Shaping a minibinder for a Streptomyces SUKH-3 protein

A histidine sits on a loop of our target, a SUKH-3 domain containing protein from Streptomyces, offering a ring that can both stack against side chains and form hydrogen bonds. Our 63-residue minibinder starts out gathered around it. All structures here are models, and all effects on binding are calculated from them rather than measured.

Target sequence: MTPEEVAAAATAAGWHPGRDIGDQVAALTRVVTEKYEEEGFPLEPLPTAVDFLREYGQLRLDKPGDPPDAAVFVPHWIYEESGEDVAELAANLATRVFPVGYDTFDRSMILIDETGRFFLLHHTGPYFVGSNTYEAISCLLRGPLEEAGNYFV

Starting binder: LSLSELEEGGEGEFNAEEQRVIRLFRRFRRETGSTDPEAFLAANPEIDDPELQRFVRRMATPR

This is the structural model for those sequences.
């Protein structure tokens, strides 16, 4: 997608330049941090995750087509014991990661790392979706996916 | 989309049955190395609801 197409998709979902949901980010991240504390895989919000969620948090970006799909930028643990799978991804990448959303088609988890790279933790394995927000939205809405193993250390 | 809408099952994505199926599928992958939905369903015959079986086939194909 072009930068203009990505901006149009985000705008259709309620994004605007300078968008900042402020203190609502803490409530969004708490869903995951409380769950993973309980699971024994404690996870702290990253500055990159907080910055992303201030601008894009709570948005639903619809993917045109059939069947319907969307990227939802609300952090969620998705399924019981997912904290171990997130920890494994972080270990393989040799970086910290934090959940920032999910897709609606199959409930795959969207994560950001310490440097602003985005990953999709799909049920068939982890995928890389972009080095920044623009690339990640372009990939989430239009594909194709790249295996995250190409980025393992 | 607010946390309230998510908790109220906005798109139905967080249905307890689907969450259980996701966990079982990921365990199947870890234990067998396979992501074949038909092999998973054969190993889990109690998953006999056609809607859950469609969900399994959906989540076995990355988009």
């Amino acid at each position: 997608m072009t930068p203009e197409e990505v901006a149009a998709a985000a705008t259709a979902a309620g994004w605007h330049p300078g968008r900042d949901i402020g203190d609502q980010v803490a409530a969004l991240t708490r869903v995951v941090t409380e769950k993973y504390e309980e699971e024994g895989f404690p996870l702290e919000p990253l500055p990159t995750a907080v910055d992303f969620l201030r601008e894009y948090g709570q948005l639903r970006l619809d993917k045109p087509g059939d069947p319907p799909d969307a990227a939802v930028f609300v952090p969620h643990w998705i399924y019981e014991e997912s904290g171990e799978d997130v920890a494994e991804l972080a270990a393989n990448l040799a970086t910290r990661v934090f959940p920032v959303g999910y897709d609606t088609f199959d409930r795959s988890m969207i994560l950001i790392d310490e440097t602003g790279r985005f990953f999709l933790l799909h049920h068939t394995g982890p995928y890389f979706v972009g080095s920044n927000t623009y690339e990640a939205i372009s990939c989430l809405l239009r594909g194709p996916l790249e295996e995250a193993g190409n980025y393992f250390v | 989309l607010s946390l309230s809408e998510l908790e109220e099952g906005g798109e139905g994505e967080f249905n307890a049955e689907e969450q259980r199926v996701i966990r079982l599928f990921r365990r199947f992958r870890r234990e067998t190395g396979s992501t074949d939905p038909e092999a998973f369903l054969a190993a889990n015959p109690e998953i006999d609801d056609p809607e859950l079986q469609r969900f399994v086939r959906r989540m076995a194909t990355p988009r």

That histidine is target His123, met by Ile22, Phe25, Arg26 and Arg29 from the binder's first helix and Met59 from its third. Each variant makes replacements in the binder and is compared with the parent sequence, the best design so far.

What does Glu11Leu do in the binder's long opening loop?

Prediction: binding is essentially unchanged. Glu11 has no steady partner, whereas leucine lies against target His76 and Tyr102. Binder Phe14 loses His76 and other loop contacts slip, so the gain may simply be offset. The parent stays.

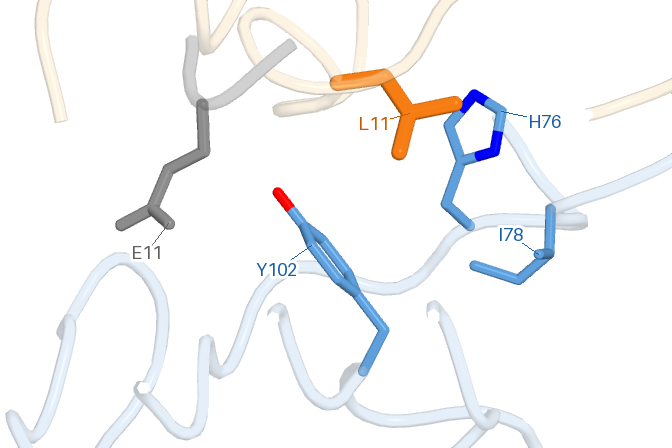
Glu11Leu near target His76, Ile78 and Tyr102, with the old side chain gray, the new one orange and target residues blue. Each close-up shows one of several predicted models, with close polar atoms joined by dashes; the discussion ignores those that don't recur across predictions.

How does Leu1Gln, at the very tip of the chain, fare?

Prediction: the replacement is harmless, though no advance. A backbone hydrogen bond to target Gln58 disappears, as does the contact of binder Leu6 with target Val74. Neither seems to count for much, and we keep the parent.

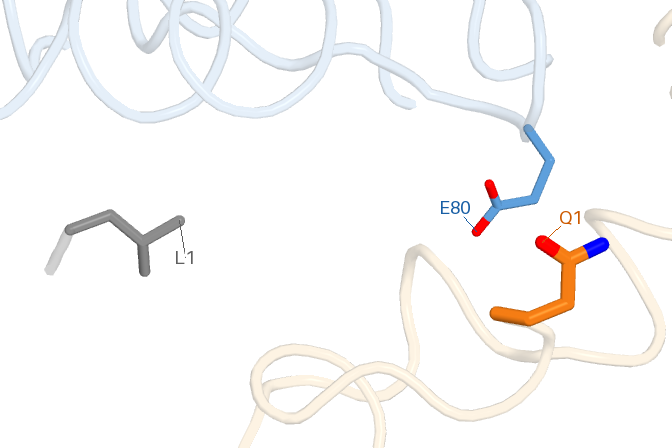
Leu1Gln, with target Glu80 drawn.

What happens when Arg26Tyr is combined with Arg63Trp?

Prediction: this is a poorer binder, and we discard it. In the parent, Arg26 hydrogen-bonds to target Tyr79, His123 and the backbone of Leu121 and His122, and forms a salt bridge with Asp85. The terminal Arg63 pairs with target Asp69. Aromatic rings cannot supply those charge pairs, but the variant finds no reliable placement, and we cannot assign the loss to either replacement.

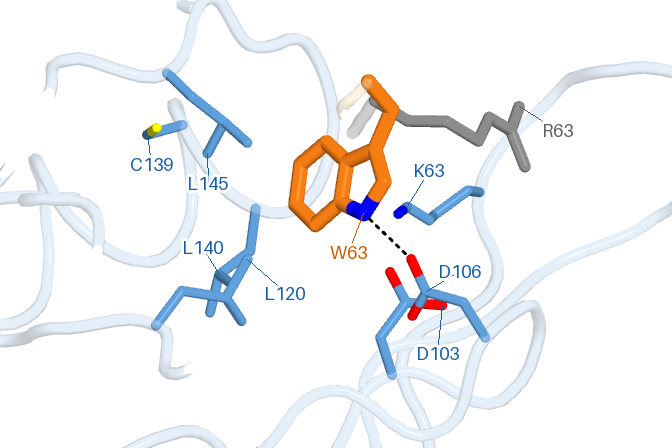
Arg63Trp among target Lys63, Asp103, Leu120 and Leu140.

Where do Glu11Phe and Thr35Val take us?

Prediction: the modelled interaction gets neither stronger nor weaker. Phe11 reaches target Trp77, while binder Phe14 leaves target His76 and Tyr102. In the loop after the first helix, valine rests on target Thr124 just as threonine does, suggesting that the hydroxyl is dispensable. Neither replacement is kept.

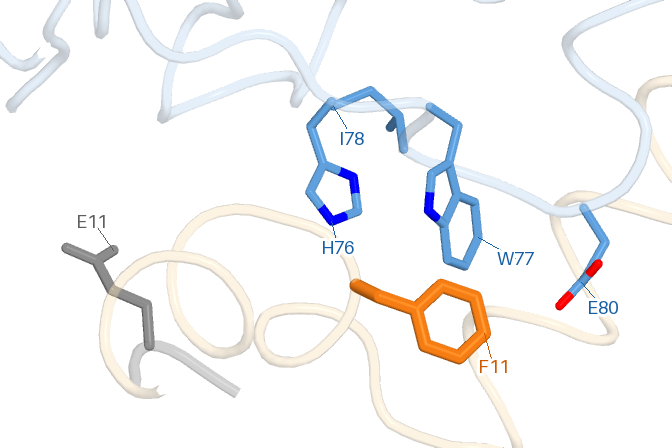
Glu11Phe near target His76, Trp77 and Ile78.

What about a ring at each end, with Leu1Phe and Arg63Tyr?

Prediction: binding stays about level. Phe1 gives up the backbone bond to target Gln58 and only grazes Tyr102. Tyr63 trades the salt bridge with target Asp69 for hydrogen bonds to Lys63, Asp103 and Tyr127, and nestles among Leu120, His122, Tyr127 and Leu145. However, it takes over His122 and Tyr127 from binder Pro62, which may cancel the benefit. The parent stands.

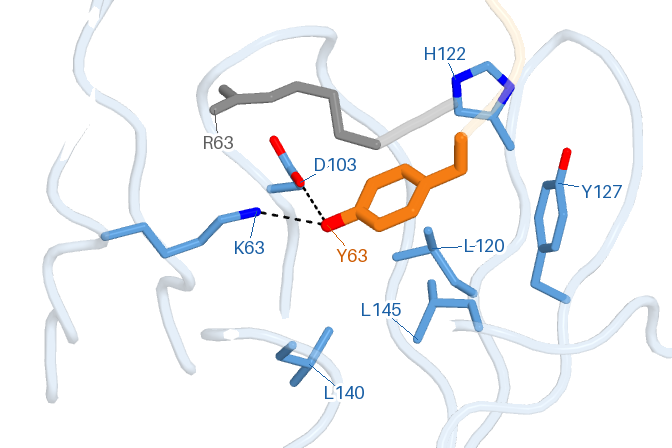
Arg63Tyr among target Lys63, Asp103, His122, Tyr127 and Leu145.

How do Phe14Tyr and Met59Tyr work together?

Prediction: the pair is disfavored by the calculation and is dropped. The parent's Phe14 lies against target His76, Ile78 and Tyr102, and its flexible Met59 against His123. An added hydroxyl or a rigid ring could disturb those fits, but the variant's position is too uncertain to show either.

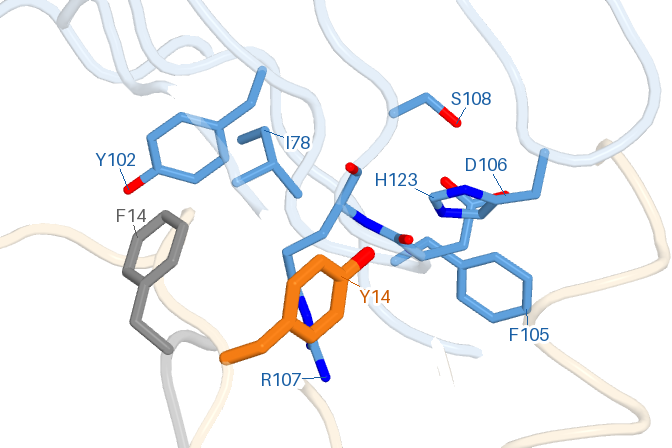
Phe14Tyr, laid onto the parent's pose, near target Ile78, Tyr102 and Arg107.

What comes of Thr61Gln in the binder's tail?

Prediction: the replacement is neutral, and we leave it behind. Threonine only brushes target Asp106 and His122. The longer glutamine also skims Thr124, but its amide finds no steady hydrogen bond.

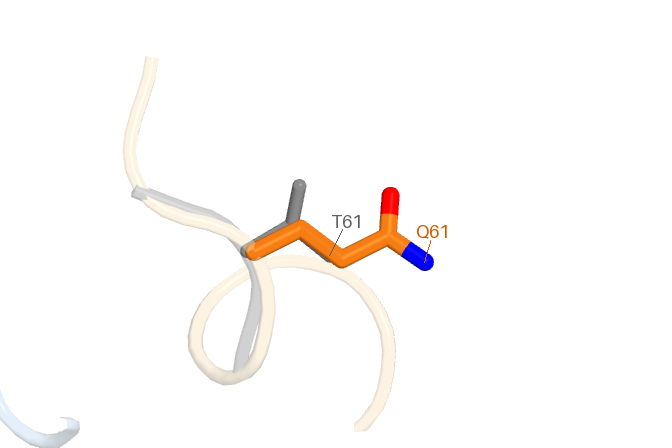
Thr61Gln, with no target residue near enough to draw.

What does Glu11Phe do on its own?

Prediction: binding is again unchanged. This time the ring settles on target His76, Ile78 and Tyr102, with a backbone hydrogen bond to Tyr102, while binder Phe14 loses His76 and Tyr102. One phenylalanine appears to stand in for another, and the parent remains.

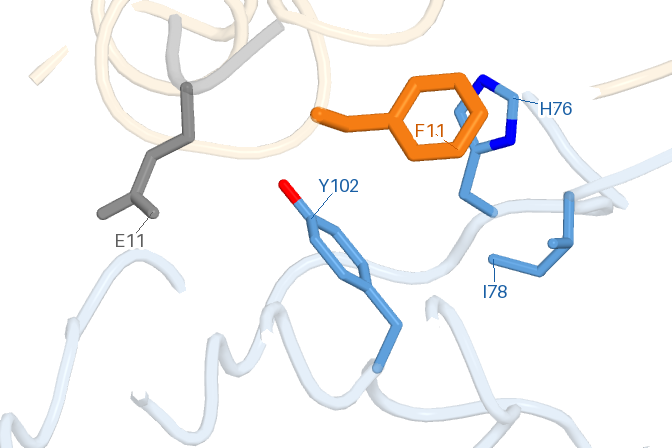
Glu11Phe against target His76, Ile78 and Tyr102.

How does the first helix take Ile22Gln with Arg30Ala?

Prediction: together they are harmless, without earning a place in the parent. Glutamine lies against target Tyr79 and His123 as isoleucine does. Alanine gives up the salt bridges to target Asp85 and Glu88, so those appear dispensable here, perhaps because water competes well for exposed charges.

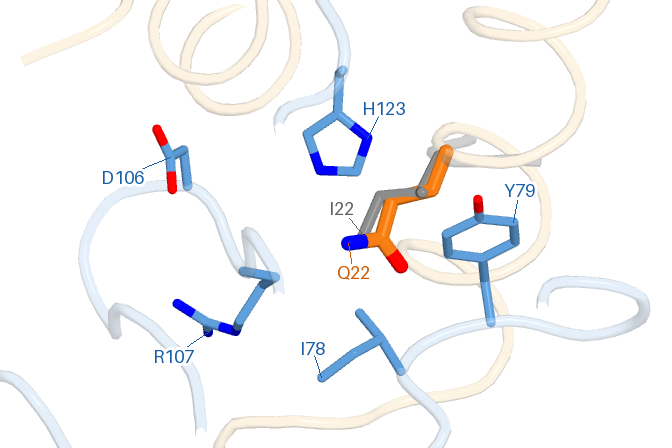
Ile22Gln beside target Tyr79 and His123.

What if we shorten an acid, with Glu11Asp?

Prediction: the calculation favors neither version, so glutamate stays. Neither acid holds a steady contact in these models, and the loss of packing between binder Glu13 and target Arg107 has no evident cost.

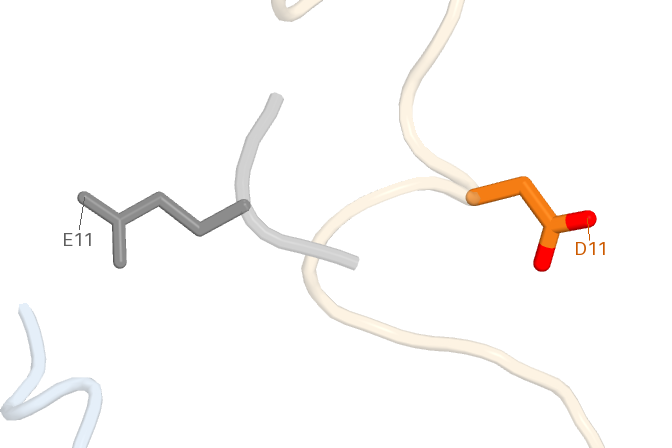
Glu11Asp, with no target residue within drawing range.

What follows from Leu3Phe together with Arg30Lys?

Prediction: binding is improved, and this variant becomes the parent. In the opening loop, Leu3 touches target Ala27, Leu28 and Val31, whereas Phe3 spans Leu28 and Val74. Lys30 keeps the salt bridge to target Asp85 but loses Glu88, and binder Glu13 lets go of target Arg107. A broad ring may suit that hydrophobic patch, though we cannot divide the credit between the replacements.

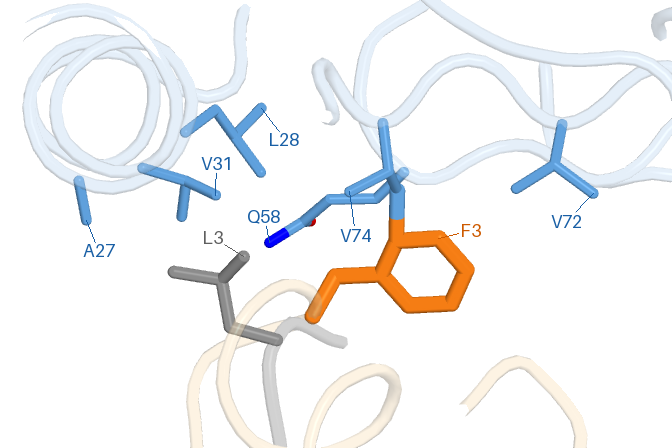
Leu3Phe near target Ala27, Leu28, Val31 and Val74.

How does this parent respond to Glu11Asp and Pro62Ala?

Prediction: the variant binds about as well, and is not adopted. Glu11 now has a salt bridge with target Arg60, which the shorter aspartate lacks. Ala62 keeps proline's contact with target Tyr127 but loses His122, while binder Thr61 gains a backbone hydrogen bond to His122, possibly in compensation.

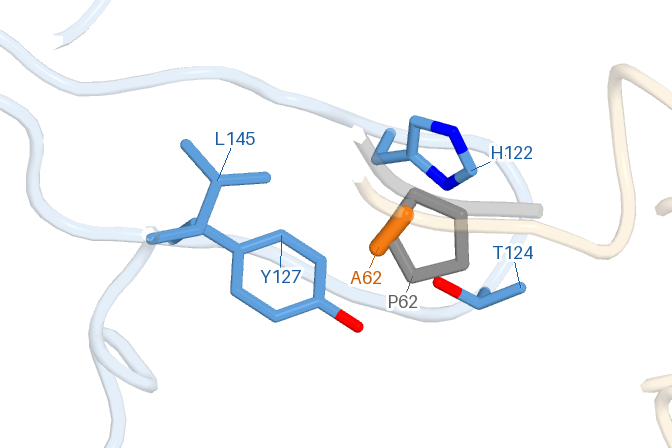
Pro62Ala near target His122 and Tyr127.

What is the effect of adding acids with Leu6Glu and Gln19Glu?

Prediction: the modelled interaction gets stronger, and both go into the parent. Leu6 has no steady contact by now, and Glu6 only grazes target Tyr102. In the first helix, Gln19 touches target Trp77 and Tyr79. Glu19 keeps Tyr79 and hydrogen-bonds to the backbone of Glu80, though it also comes near that residue's negative charge. These contacts do not clearly explain the gain, and neither replacement is tested alone.

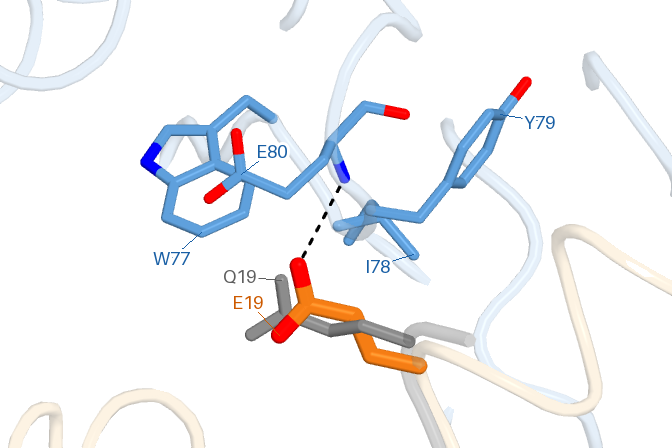
Gln19Glu beside target Trp77, Tyr79 and Glu80.

What happens if we move just one methyl group, with Ile22Leu?

Prediction: this is a far better binder, and our new parent. Isoleucine touches target Tyr79 and His123, but leucine touches only His123, and the binder shifts. Binder Phe25 gains target Thr124, Arg29 gains Gly125, and Phe14 gains Asp106. Meanwhile binder Glu18 loses its salt bridge to target Arg107, and Glu19 releases Tyr79 and Glu80. Leucine branches farther from the backbone than isoleucine and suits helices well, so its shape may let the helix settle more closely along the His123 loop. The earlier glutamine variant, which keeps the Tyr79 contact, gives no such gain.

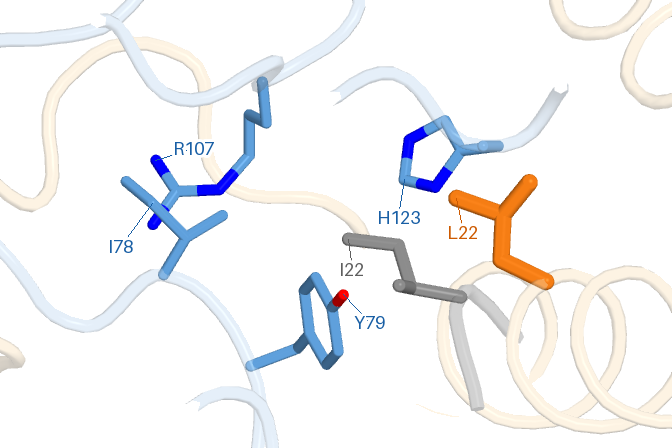
Ile22Leu near target Tyr79, Arg107 and His123.

What does Glu8Val bring to the opening loop?

Prediction: binding is unaltered, and so is the parent. Glutamate has no steady partner, while valine meets target Val74 and His76. As at position 11, a new hydrophobic contact brings no clear benefit, perhaps because this loop is loosely held.

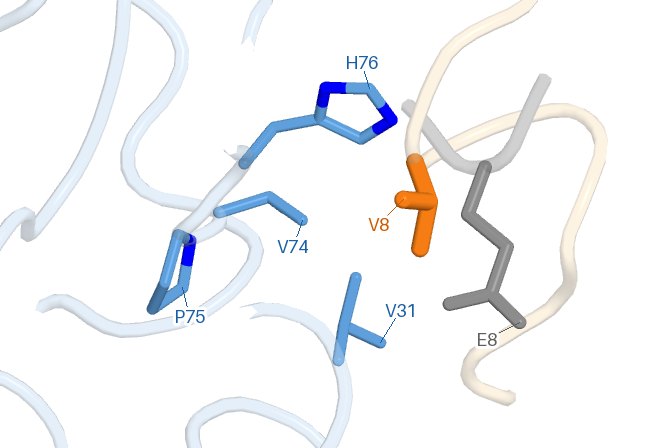
Glu8Val near target Val74 and His76.

How do Gly9Ser and Leu22Ile play out?

Prediction: binding is reduced, so we retain Gly9 and Leu22. Serine loses glycine's faint touch on target His76. Isoleucine meets target Tyr79 and Arg107 as well as His123, and the binder shifts again. The Glu18 salt bridge returns, while the contacts that Phe14, Phe25 and Arg29 gained with leucine vanish. Serine may contribute, but this reversal of the isolated Ile22Leu change points to position 22.

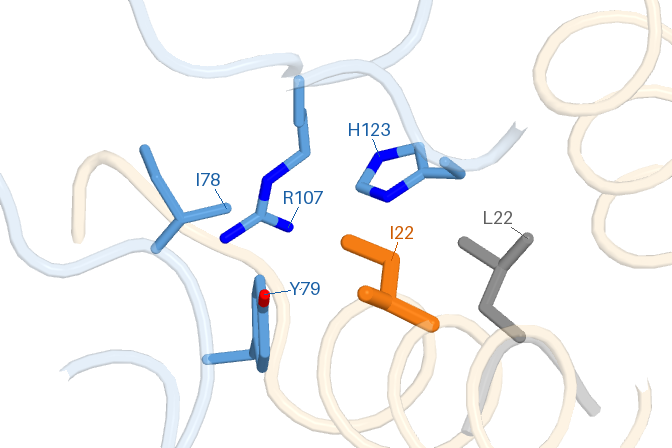
Leu22Ile near target Tyr79, Arg107 and His123.

What about a much larger side chain, with Gly9Tyr?

Prediction: it is harmless but no more helpful, and is set aside. Where glycine skims target His76, tyrosine rests on Val74 and makes a backbone hydrogen bond to Tyr102. The loop evidently has room for it, but the contacts do not tell us why nothing is gained.

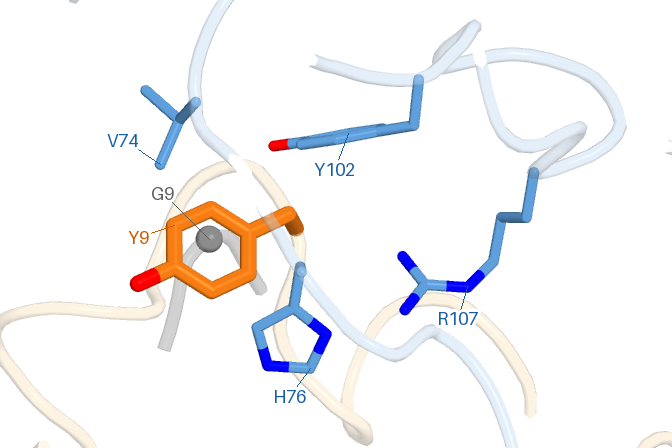
Gly9Tyr near target Val74, His76 and Tyr102.

What do we get from Glu7Met with Arg58Met?

Prediction: the modelled interaction is about as strong as before, so the parent stays. Met7 finds target His76 and Arg107, where glutamate has no steady contact. In the third helix, Met58 lies on target Phe105 as arginine does, suggesting that this contact relies on the hydrocarbon chain more than the charge. Binder Met59, however, loses target His123.

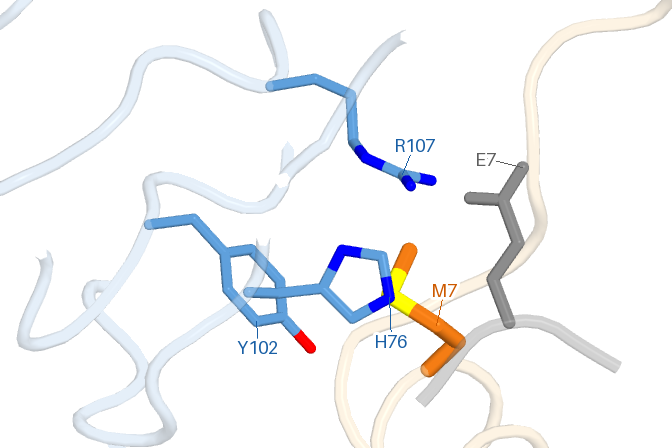
Glu7Met near target His76, Tyr102 and Arg107.

The best design overall carries Leu3Phe, Leu6Glu, Gln19Glu, Ile22Leu and Arg30Lys. It is a far better predicted binder than the starting design, and its interface is modelled with confidence.

Final binder: LSFSEEEEGGEGEFNAEEERVLRLFRRFRKETGSTDPEAFLAANPEIDDPELQRFVRRMATPR

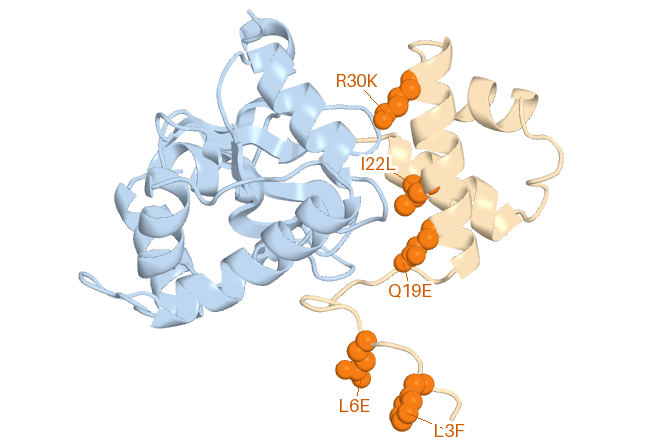
The final complex, with the target pale blue, the binder pale orange and the changed side chains as orange spheres.

So what does this target want? The predictions favor a helix seated along the target loop from His123 to Gly125. The clearest preference is leucine at binder position 22, with aromatic Phe25 against target His123 and Thr124, and long, hydrogen-bonding arginines at 26 and 29 engaging His123. Around this center, binder Phe14 covers target Asp106 and Arg107, Lys30 pairs with Asp85, and Glu11 pairs with Arg60, though neither salt bridge appears essential in earlier variants. Long side chains at 58 and 59 cover target Phe105, with Met59 also reaching His123, and Pro62 rests on His122 and Tyr127.

Phe3, Glu6 and Glu19 are favored only as members of pairs, and have no steady contacts in the final model. The predictions argue against returning to isoleucine at 22, and against combining Arg26Tyr with Arg63Trp or Phe14Tyr with Met59Tyr. They offer little reward for extra hydrophobic contacts at binder positions 7 to 11, and favor attention to side-chain shape beside target His123.